# A nanobody against Deinococcus 7,8-dihydroneopterin aldolase

A glutamine projects from a helix of this Deinococcus enzyme, 7,8-dihydroneopterin aldolase, offering an amide that can both donate and accept hydrogen bonds. Around it lie small nonpolar side chains and charged ones. All structures and outcomes here come from computation, and none has been measured experimentally.

Target: MNSRVVLQGLEFFARHGVFAAETELGARFVVDAELHYPFADLNDDLSGAVNYAEAYALIAQLVTQERFDLIETLAARIARGLLAAHLPLQRVTVRVHKPAAPVAGIFRDIYAELTLDRETQSA

Starting nanobody: QVQLQESGGGLVQAGGSLRLSCAVSGITVSKAFMYWYRQAPGKQRELVAIITKSGGTYYADSAKGRFTISRDNTKNTVYLQMDNLKPEDTAVYYCNALYDLQSYWGQGTQVTVSS

The predicted pose of the binder on its target:
């Protein structure tokens, strides 16, 4: 089963990164989140679904209220936060984009991607 | 006006416990995402715990297994129970509410853990 809701292209201003220009001036970051959960048996009722407005709000808070050196760390924080906060969610894929990364070169984008499954039981 | 007031901080020895409270007025805690953050001197602010509108919880790795976020909807109050405290938990702890896409902060309460 591969049902999902995708929050695509969420834009934020933040100061993640290790370079002085990033930490002092900030930059634009873009987040995608794929929220994988079963659509069967929803009965047109929000109680069995992931509320994507709440997911957006959680992502925004996690992106803007902490600072990380690595976008990999931010991606992991977002993925774990989404799974913990949204019980129907079985898998999440998070992409954190840094299109204005201070890397010498010509490119469209640099991003980190993490897919995390809900742990099914205690190890 | 929305107000968040933290209390319950103080000095405690390592291994001890504290319970922080965040009394909220102007919004209903069950309709907000509620957060605890902390900031030690010279350090960046870091997330400690979240309780969502539906009651789901999330903990940062540094807090997992030792800290518990909870809320009392009848008192409109959020708590952070901190057990097995360590000197590295020393920080100002802030309550934060995300309500209707707006963020509201308390003034913070100092927690100091001595060896």
């Amino acid at each position: 089963m591969n049902s999902r809701v995708v929050l695509q292209g969420l834009e934020f201003f933040a100061r993640h990164g290790v370079f002085a220009a990033e930490t002092e001036l900030g930059a634009r970051f873009v987040v995608d989140a794929e929220l994988h959960y079963p659509f069967a048996d929803l009965n047109d009722d929000l109680s069995g679904a992931v509320n994507y407005a709440e997911a957006y709000a959680l992502i925004a808070q996690l992106v803007t209220q902490e600072r990380f050196d690595l976008i990999e760390t931010l991606a992991a924080r977002i993925a774990r936060g989404l799974l913990a906060a949204h019980l129907p969610l079985q898998r999440v894929t998070v992409r954190v984009h840094k299109p204005a990364a201070p890397v010498a070169g010509i490119f469209r984008d640099i991003y980190a991607e993490l897919t995390l499954d809900r742990e099914t039981q205690s190890a | 006006q929305v107000q968040l007031q933290e209390s319950g901080g103080g000095l405690v020895q390592a291994g001890g416990s504290l319970r922080l409270s965040c009394a909220v007025s102007g919004i209903t805690v069950s309709k907000a995402f509620m957060y605890w953050y902390r900031q030690a001197p010279g350090k960046q602010r870091e997330l400690v715990a979240i309780i969502t509108k539906s009651g789901g919880t999330y903990y940062a790795d540094s807090a997992k297994g030792r800290f518990t976020i909870s809320r009392d909807n009848t008192k409109n109050t959020v708590y952070l129970q901190m057990d097995n405290l360590k000197p590295e938990d020393t920080a100002v702890y802030y309550c934060n509410a995300l309500y209707d896409l707006q963020s509201y902060w308390g003034q913070g309460t100092q927690v100091t853990v001595s060896s």

Numbering runs sequentially along each chain, without an antibody scheme. The glutamine is target Q61, initially met by binder Y35, Y37 and N96. The nanobody's framework reaches target Q65, E66 and R67, while its CDR2 loop extends toward target R80, A84 and A85.

Every swap is in the binder. Each variant is made from, and compared with, the working design, meaning the best so far.

## CDR2 and the Q61 helix

Binder K53 forms a salt bridge with target E54. Binder Y58 hydrogen-bonds to target R77 and lies against R77, R80, G81 and A84. Does K53N/Y58F make a better or a worse predicted binder?

Result: A worse one, with no reliable bound structure predicted. Asparagine lacks the charge for a salt bridge and phenylalanine lacks the hydroxyl, but their effects cannot be separated.

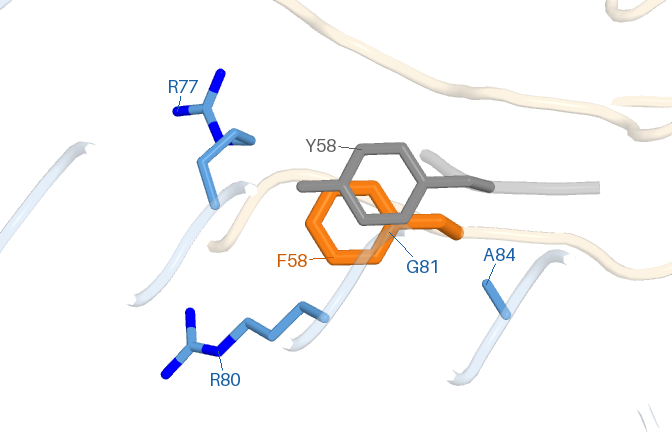
Y58F beside target R77, R80, G81 and A84, with the old side chain gray, the new one orange and target residues blue. The close-ups each come from a single predicted structure, whose polar contacts are dashed; the description keeps to bonds found in a majority of the models.

Binder Y35, in CDR1, rests against target Q61, which binder S103, in CDR3, only grazes. Can Y35D/S103H be ordered without expecting a loss of binding?

Result: No, predicted binding drops, and the placement becomes uncertain. Aspartate offers much less surface than tyrosine, and histidine adds bulk beside Q61. Either could be responsible.

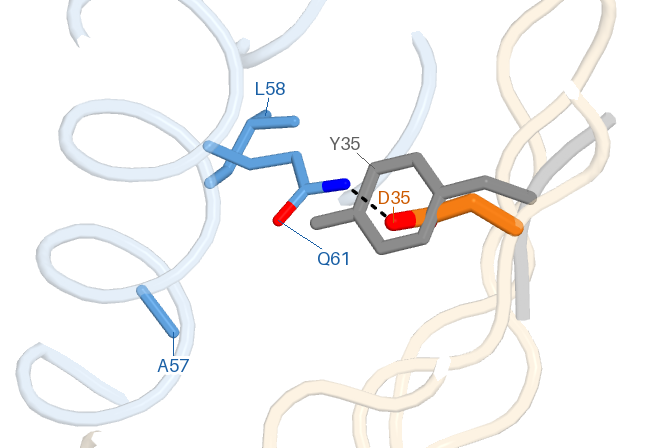
Y35D with target A57, L58 and Q61.

What is the net predicted effect of Y35D alone, replacing the ring against target Q61 while keeping binder S103?

Result: A net loss, again without a dependable pose. This swap is enough to do harm by itself, probably because it removes packing and puts a charge where water may have limited access.

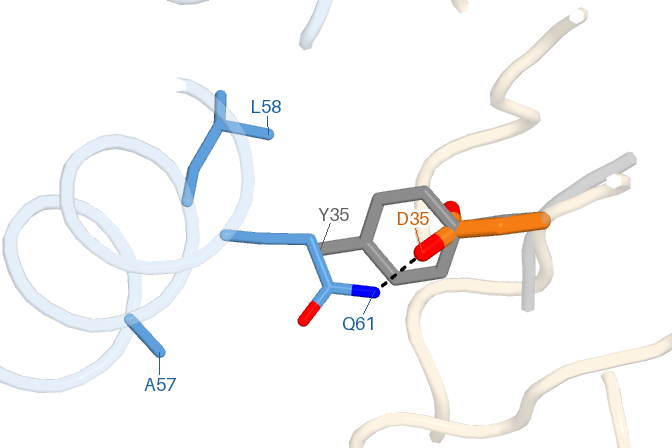
The single swap Y35D near target A57, L58 and Q61.

Is Y35K, which puts a longer, positive side chain in place of that ring on target Q61, predicted to be neutral?

Result: No, it is detrimental, and the modelled complex is doubtful. Since both charges fare poorly, the position seems to prefer a broad, uncharged surface.

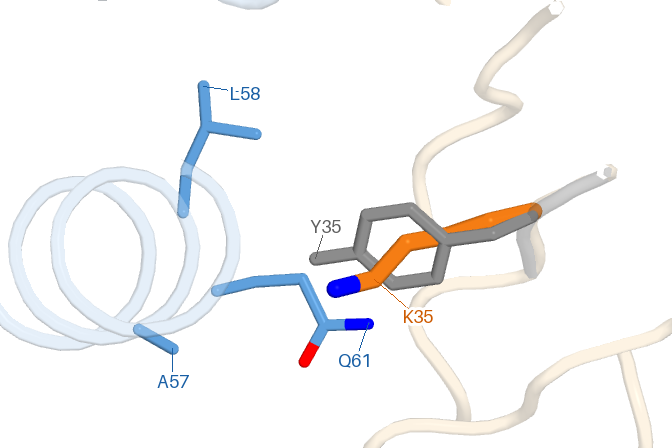
Y35K, overlaid on the earlier pose, with target A57, L58 and Q61.

Binder Y58 spans target R77 to A84, while binder L101, in CDR3, just brushes target A57. Is Y58Q/L101Y predicted to bind better or worse?

Result: Worse, with no convincing arrangement of the two proteins. Glutamine can hydrogen-bond but is more flexible and polar than tyrosine, and the new ring at 101 needs room. The cause remains open.

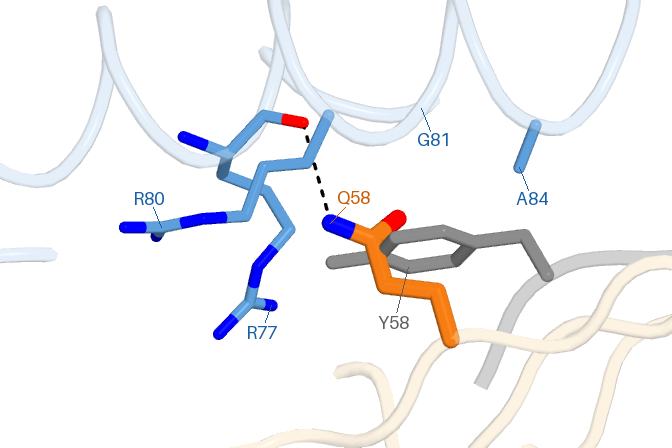
Y58Q facing target R77, R80, G81 and A84.

Binder F33, in CDR1, leans on target E54. Can F33Y be ordered with binding expected to hold?

Result: No, binding likely drops, and the model cannot place the nanobody with confidence. Only a hydroxyl is added, which may lack either room or a suitable partner.

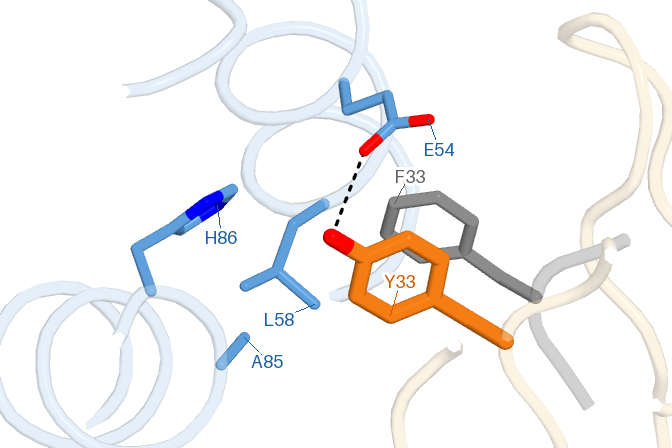
F33Y among target E54, L58, A85 and H86.

Binder G56, in CDR2, makes glancing contact with target A84, and binder L98, in CDR3, sits against target A57. What net effect is predicted for G56P/L98I?

Result: A net loss, with the binding geometry unresolved. Proline restricts a backbone that glycine leaves flexible, and isoleucine branches closer to the backbone than leucine. Either could disturb its loop.

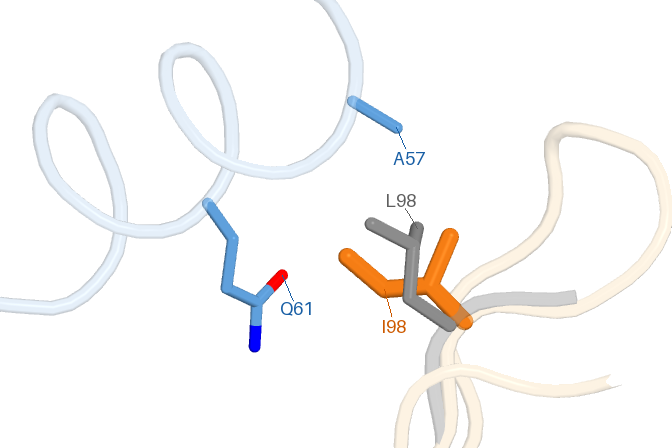
L98I, superimposed on the earlier pose, with target A57 and Q61.

Binder Y35 and L98 cover target Q61 and A57, respectively. Is Y35L/L98E a neutral change in the prediction?

Result: No, it is detrimental, and no trustworthy pose emerges. Leucine may not replace the flat ring, and glutamate brings charge toward an alanine methyl group. Neither swap is tested alone.

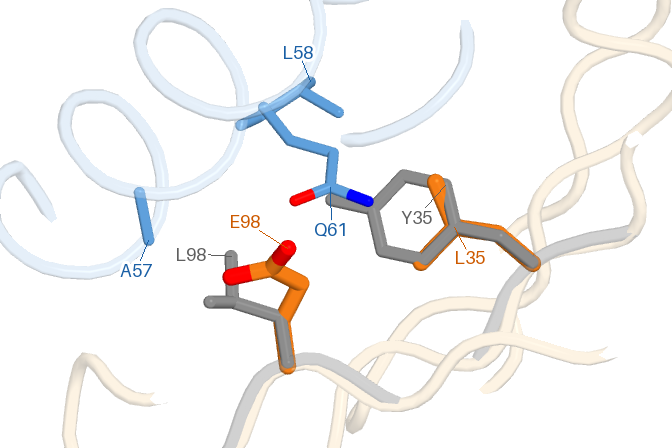
L98E and Y35L, laid onto the earlier pose, with target A57, L58 and Q61.

K53N/Y58N replaces both the lysine paired with target E54 and the tyrosine bonded to target R77. Is the predicted binder better or worse?

Result: Worse, and its position is uncertain. Both variants containing K53N lose ground, which fits a useful salt bridge, but both also change binder position 58.

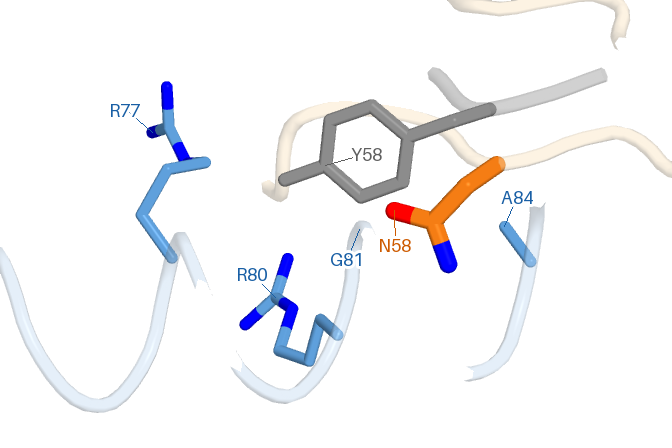
Y58N next to target R77, R80, G81 and A84.

Y58V removes the ring lying across target R77, R80, G81 and A84, along with its hydrogen bond. Can it be ordered without fear of a predicted loss?

Result: Yes, binding should improve, and this becomes the working design. Binder V58 keeps contact with target R80. Elsewhere, binder F33 trades target E54 for A85, binder Q44 hydrogen-bonds to target R67, and binder T52 hydrogen-bonds to the target's A84 backbone. A compact nonpolar side chain may let the nanobody settle differently, so the tyrosine's many contacts were dispensable.

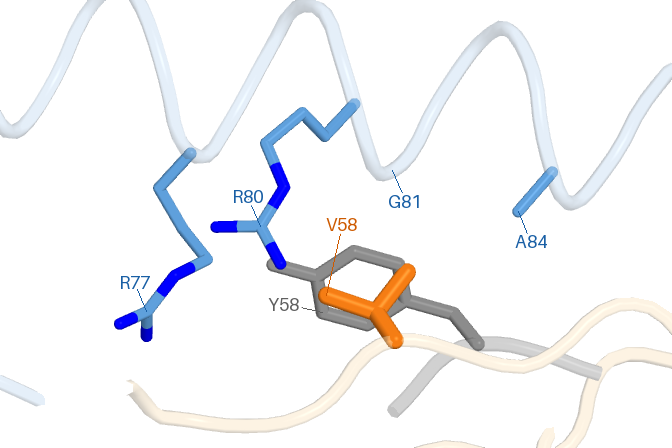
Y58V alongside target R77, R80, G81 and A84.

## CDR3 around Q61

Binder N96 hydrogen-bonds to target Q61, and binder S103 lies at the edge of contact with it. What is the net predicted effect of N96I/S103Y?

Result: A large net loss, with no credible bound structure. Isoleucine's side chain cannot hydrogen-bond, and tyrosine may crowd the same glutamine, though their shares of the loss are unknown.

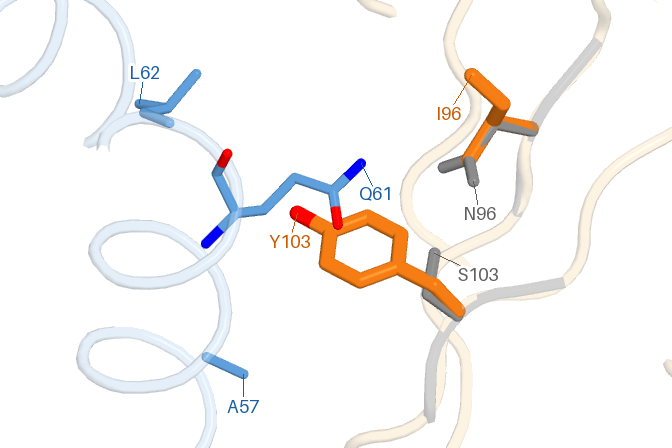
S103Y and N96I, overlaid on the earlier pose, with target A57, Q61 and L62.

Binder L98 still rests on target A57. Is L98T expected to be neutral?

Result: No, it is detrimental here. Binder T98 gains a hydrogen bond to target Q61, but the A57 packing goes, as does binder V58's contact with target R80. In this setting the new bond apparently does not repay the lost packing.

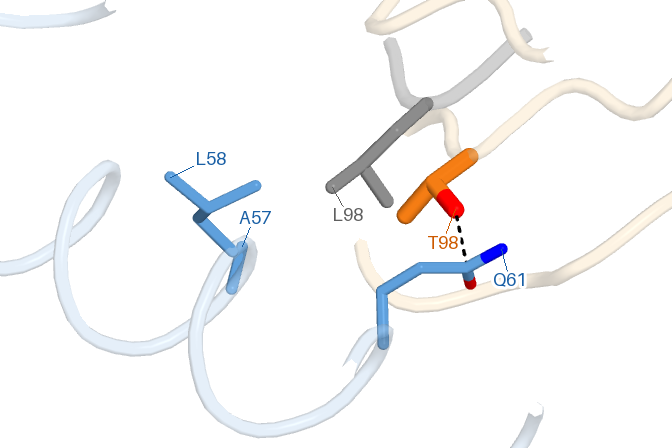
L98T near target A57, L58 and Q61.

## CDR2 and the R80 to L87 patch

Binder G56 has no side chain and only skimmed target A84 at the start, while binder V58 meets target R80. Does G56I/V58F give a better or a worse predicted binder?

Result: A far worse one, whose pose cannot be trusted. Both swaps add bulk and may undo the fit gained with valine. Losing glycine could also strain the loop.

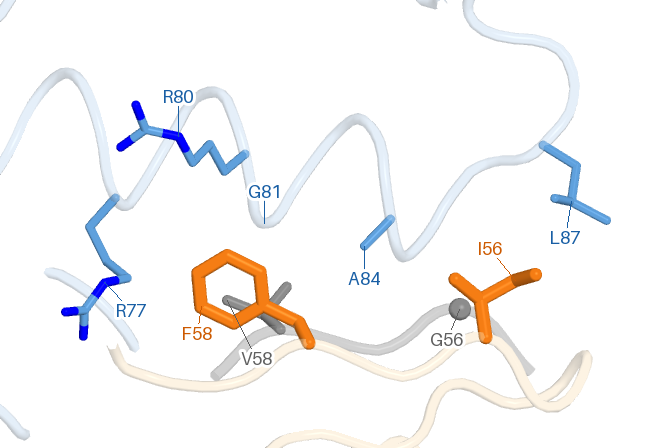
V58F and G56I with target R77, R80, G81, A84 and L87.

Binder S54, in CDR2, hydrogen-bonds to the target's A84 backbone and touches L87. Can S54I be ordered without expecting weaker binding?

Result: Yes, binding should improve, and the swap joins Y58V in the working design. Binder I54 nestles against target A85, H86 and L87, although binder V58 loses contact with R80. Covering this largely nonpolar patch seems worth more than the serine's hydrogen bond.

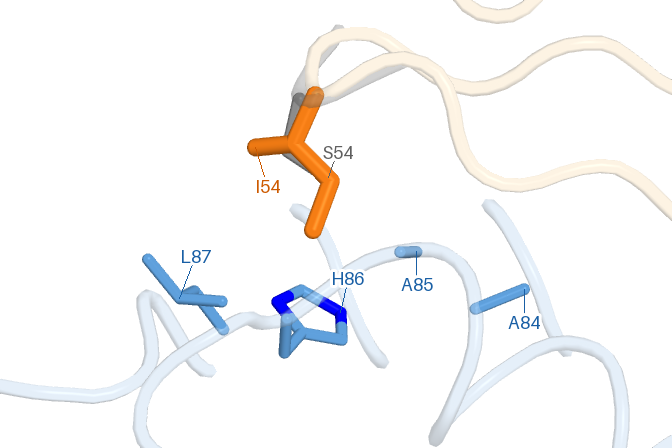
S54I against target A84, A85, H86 and L87.

## The loops across the helical face

Binder I50, in CDR2, scarcely reaches target L62, and binder L98 lies on target A57. What net effect is predicted for I50L/L98T?

Result: A net gain, and both swaps are carried forward. Binder L50 remains marginal at target L62, while binder T98 now packs against Q61. Binder V58 regains target R80, but binder E46 approaches the like-charged target E66. The contacts do not clearly explain the gain. L98T alone lost ground before S54I was present, so its value may depend on I50L, S54I or both.

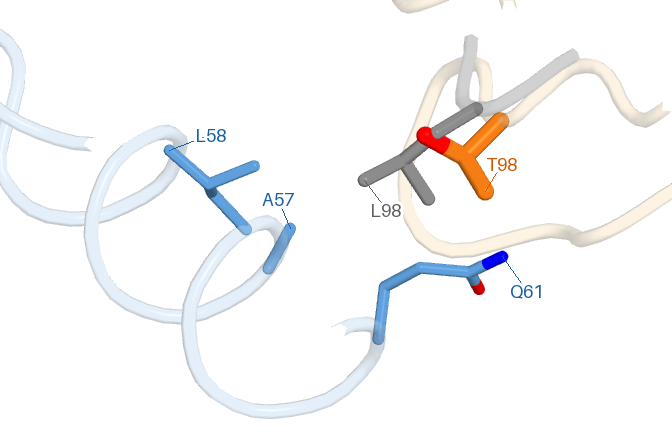
L98T in this variant, with target A57, L58 and Q61.

Binder Y35 lies against target Q61. Binder T52 contacts target A84 and A85 and hydrogen-bonds to the A84 backbone. Is Y35H/T52F predicted to be neutral?

Result: No, it is strongly detrimental, leaving no reliable pose. Phenylalanine gives up the hydroxyl and may be too large so near the helix, while histidine offers a smaller, more polar ring than tyrosine. Both may contribute.

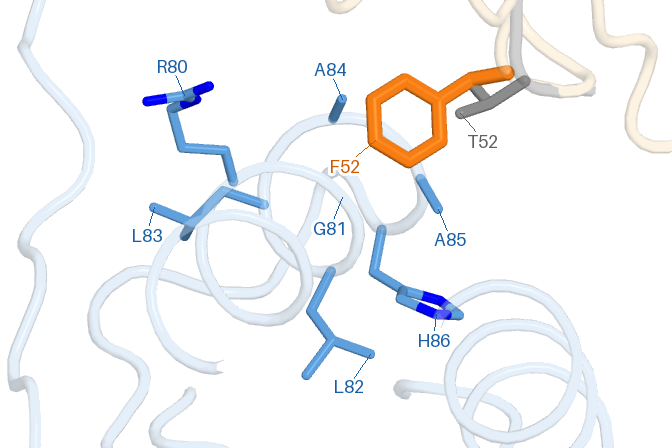
T52F, superimposed on the earlier pose, beside target residues R80 through H86.

Binder F33 now presses on target L58 and A85, and binder N96 hydrogen-bonds to target Q61. Is F33T/N96S predicted to bind better or worse?

Result: Better, and both swaps are kept. Binder T33 only grazes target L58, while binder S96 preserves the bond to Q61. Binder I54 adds contact with target A84, binder L101 shifts from target A57 to A53, and binder K53 stops packing on target E54 but retains the salt bridge. Smaller side chains may ease the fit, though neither swap can be credited alone.

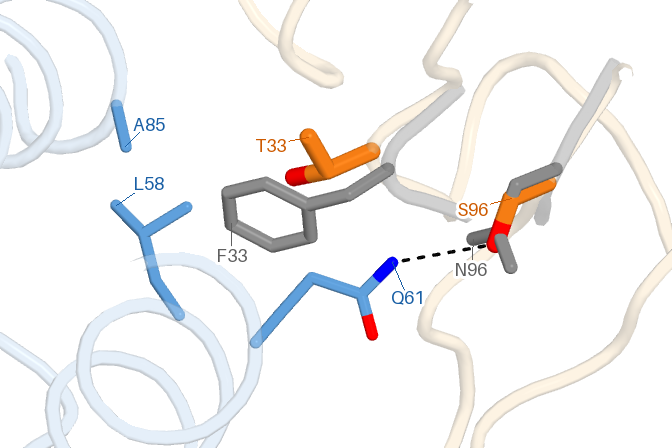
F33T and N96S with target L58, Q61 and A85.

## What this target wants

The best design overall carries F33T/I50L/S54I/Y58V/N96S/L98T. Its predicted binding is far better than the start's, and its interface is modelled with confidence.

Final nanobody: QVQLQESGGGLVQAGGSLRLSCAVSGITVSKATMYWYRQAPGKQRELVALITKIGGTVYADSAKGRFTISRDNTKNTVYLQMDNLKPEDTAVYYCSATYDLQSYWGQGTQVTVSS

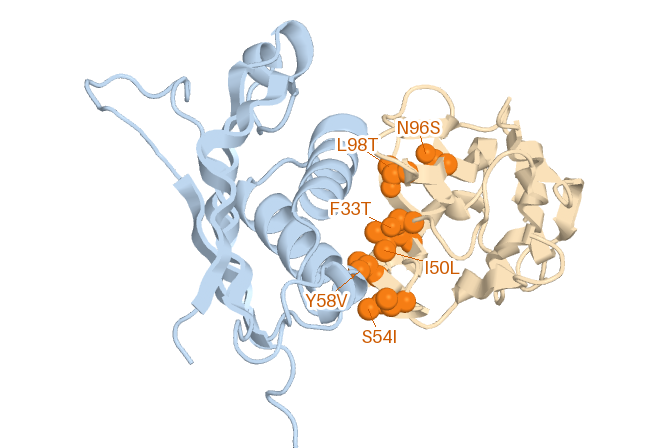
The final complex, with the target pale blue, the binder pale orange and side chains changed from the start as orange spheres.

The predictions favor surrounding target Q61 with hydrogen-bond partners, here binder Y37, S96 and S103, and with packing from binder Y35 and T98. Tyrosine is preferred at binder 35, where every variant replacing it fares worse. Small polar residues at binder 33 and 96 are favored as a pair, and threonine at 98 only in the company of other swaps.

Toward target R80 to L87, the predictions favor valine at binder 58, isoleucine at 54, and keeping G56 and T52, whose hydroxyl can bond to the target backbone. Binder K53 supplies a positive partner for target E54. Framework residues Q44, R45, L47 and W105 hold target Q65 to R67, though no swap tests them, nor the possible repulsion between binder E46 and target E66.

The predictions disfavor charge at binder 35 and tyrosine at 33. Paired swaps also suggest avoiding bulk at binder 52, 56, 58 and 103, and loss of hydrogen bonding at 96.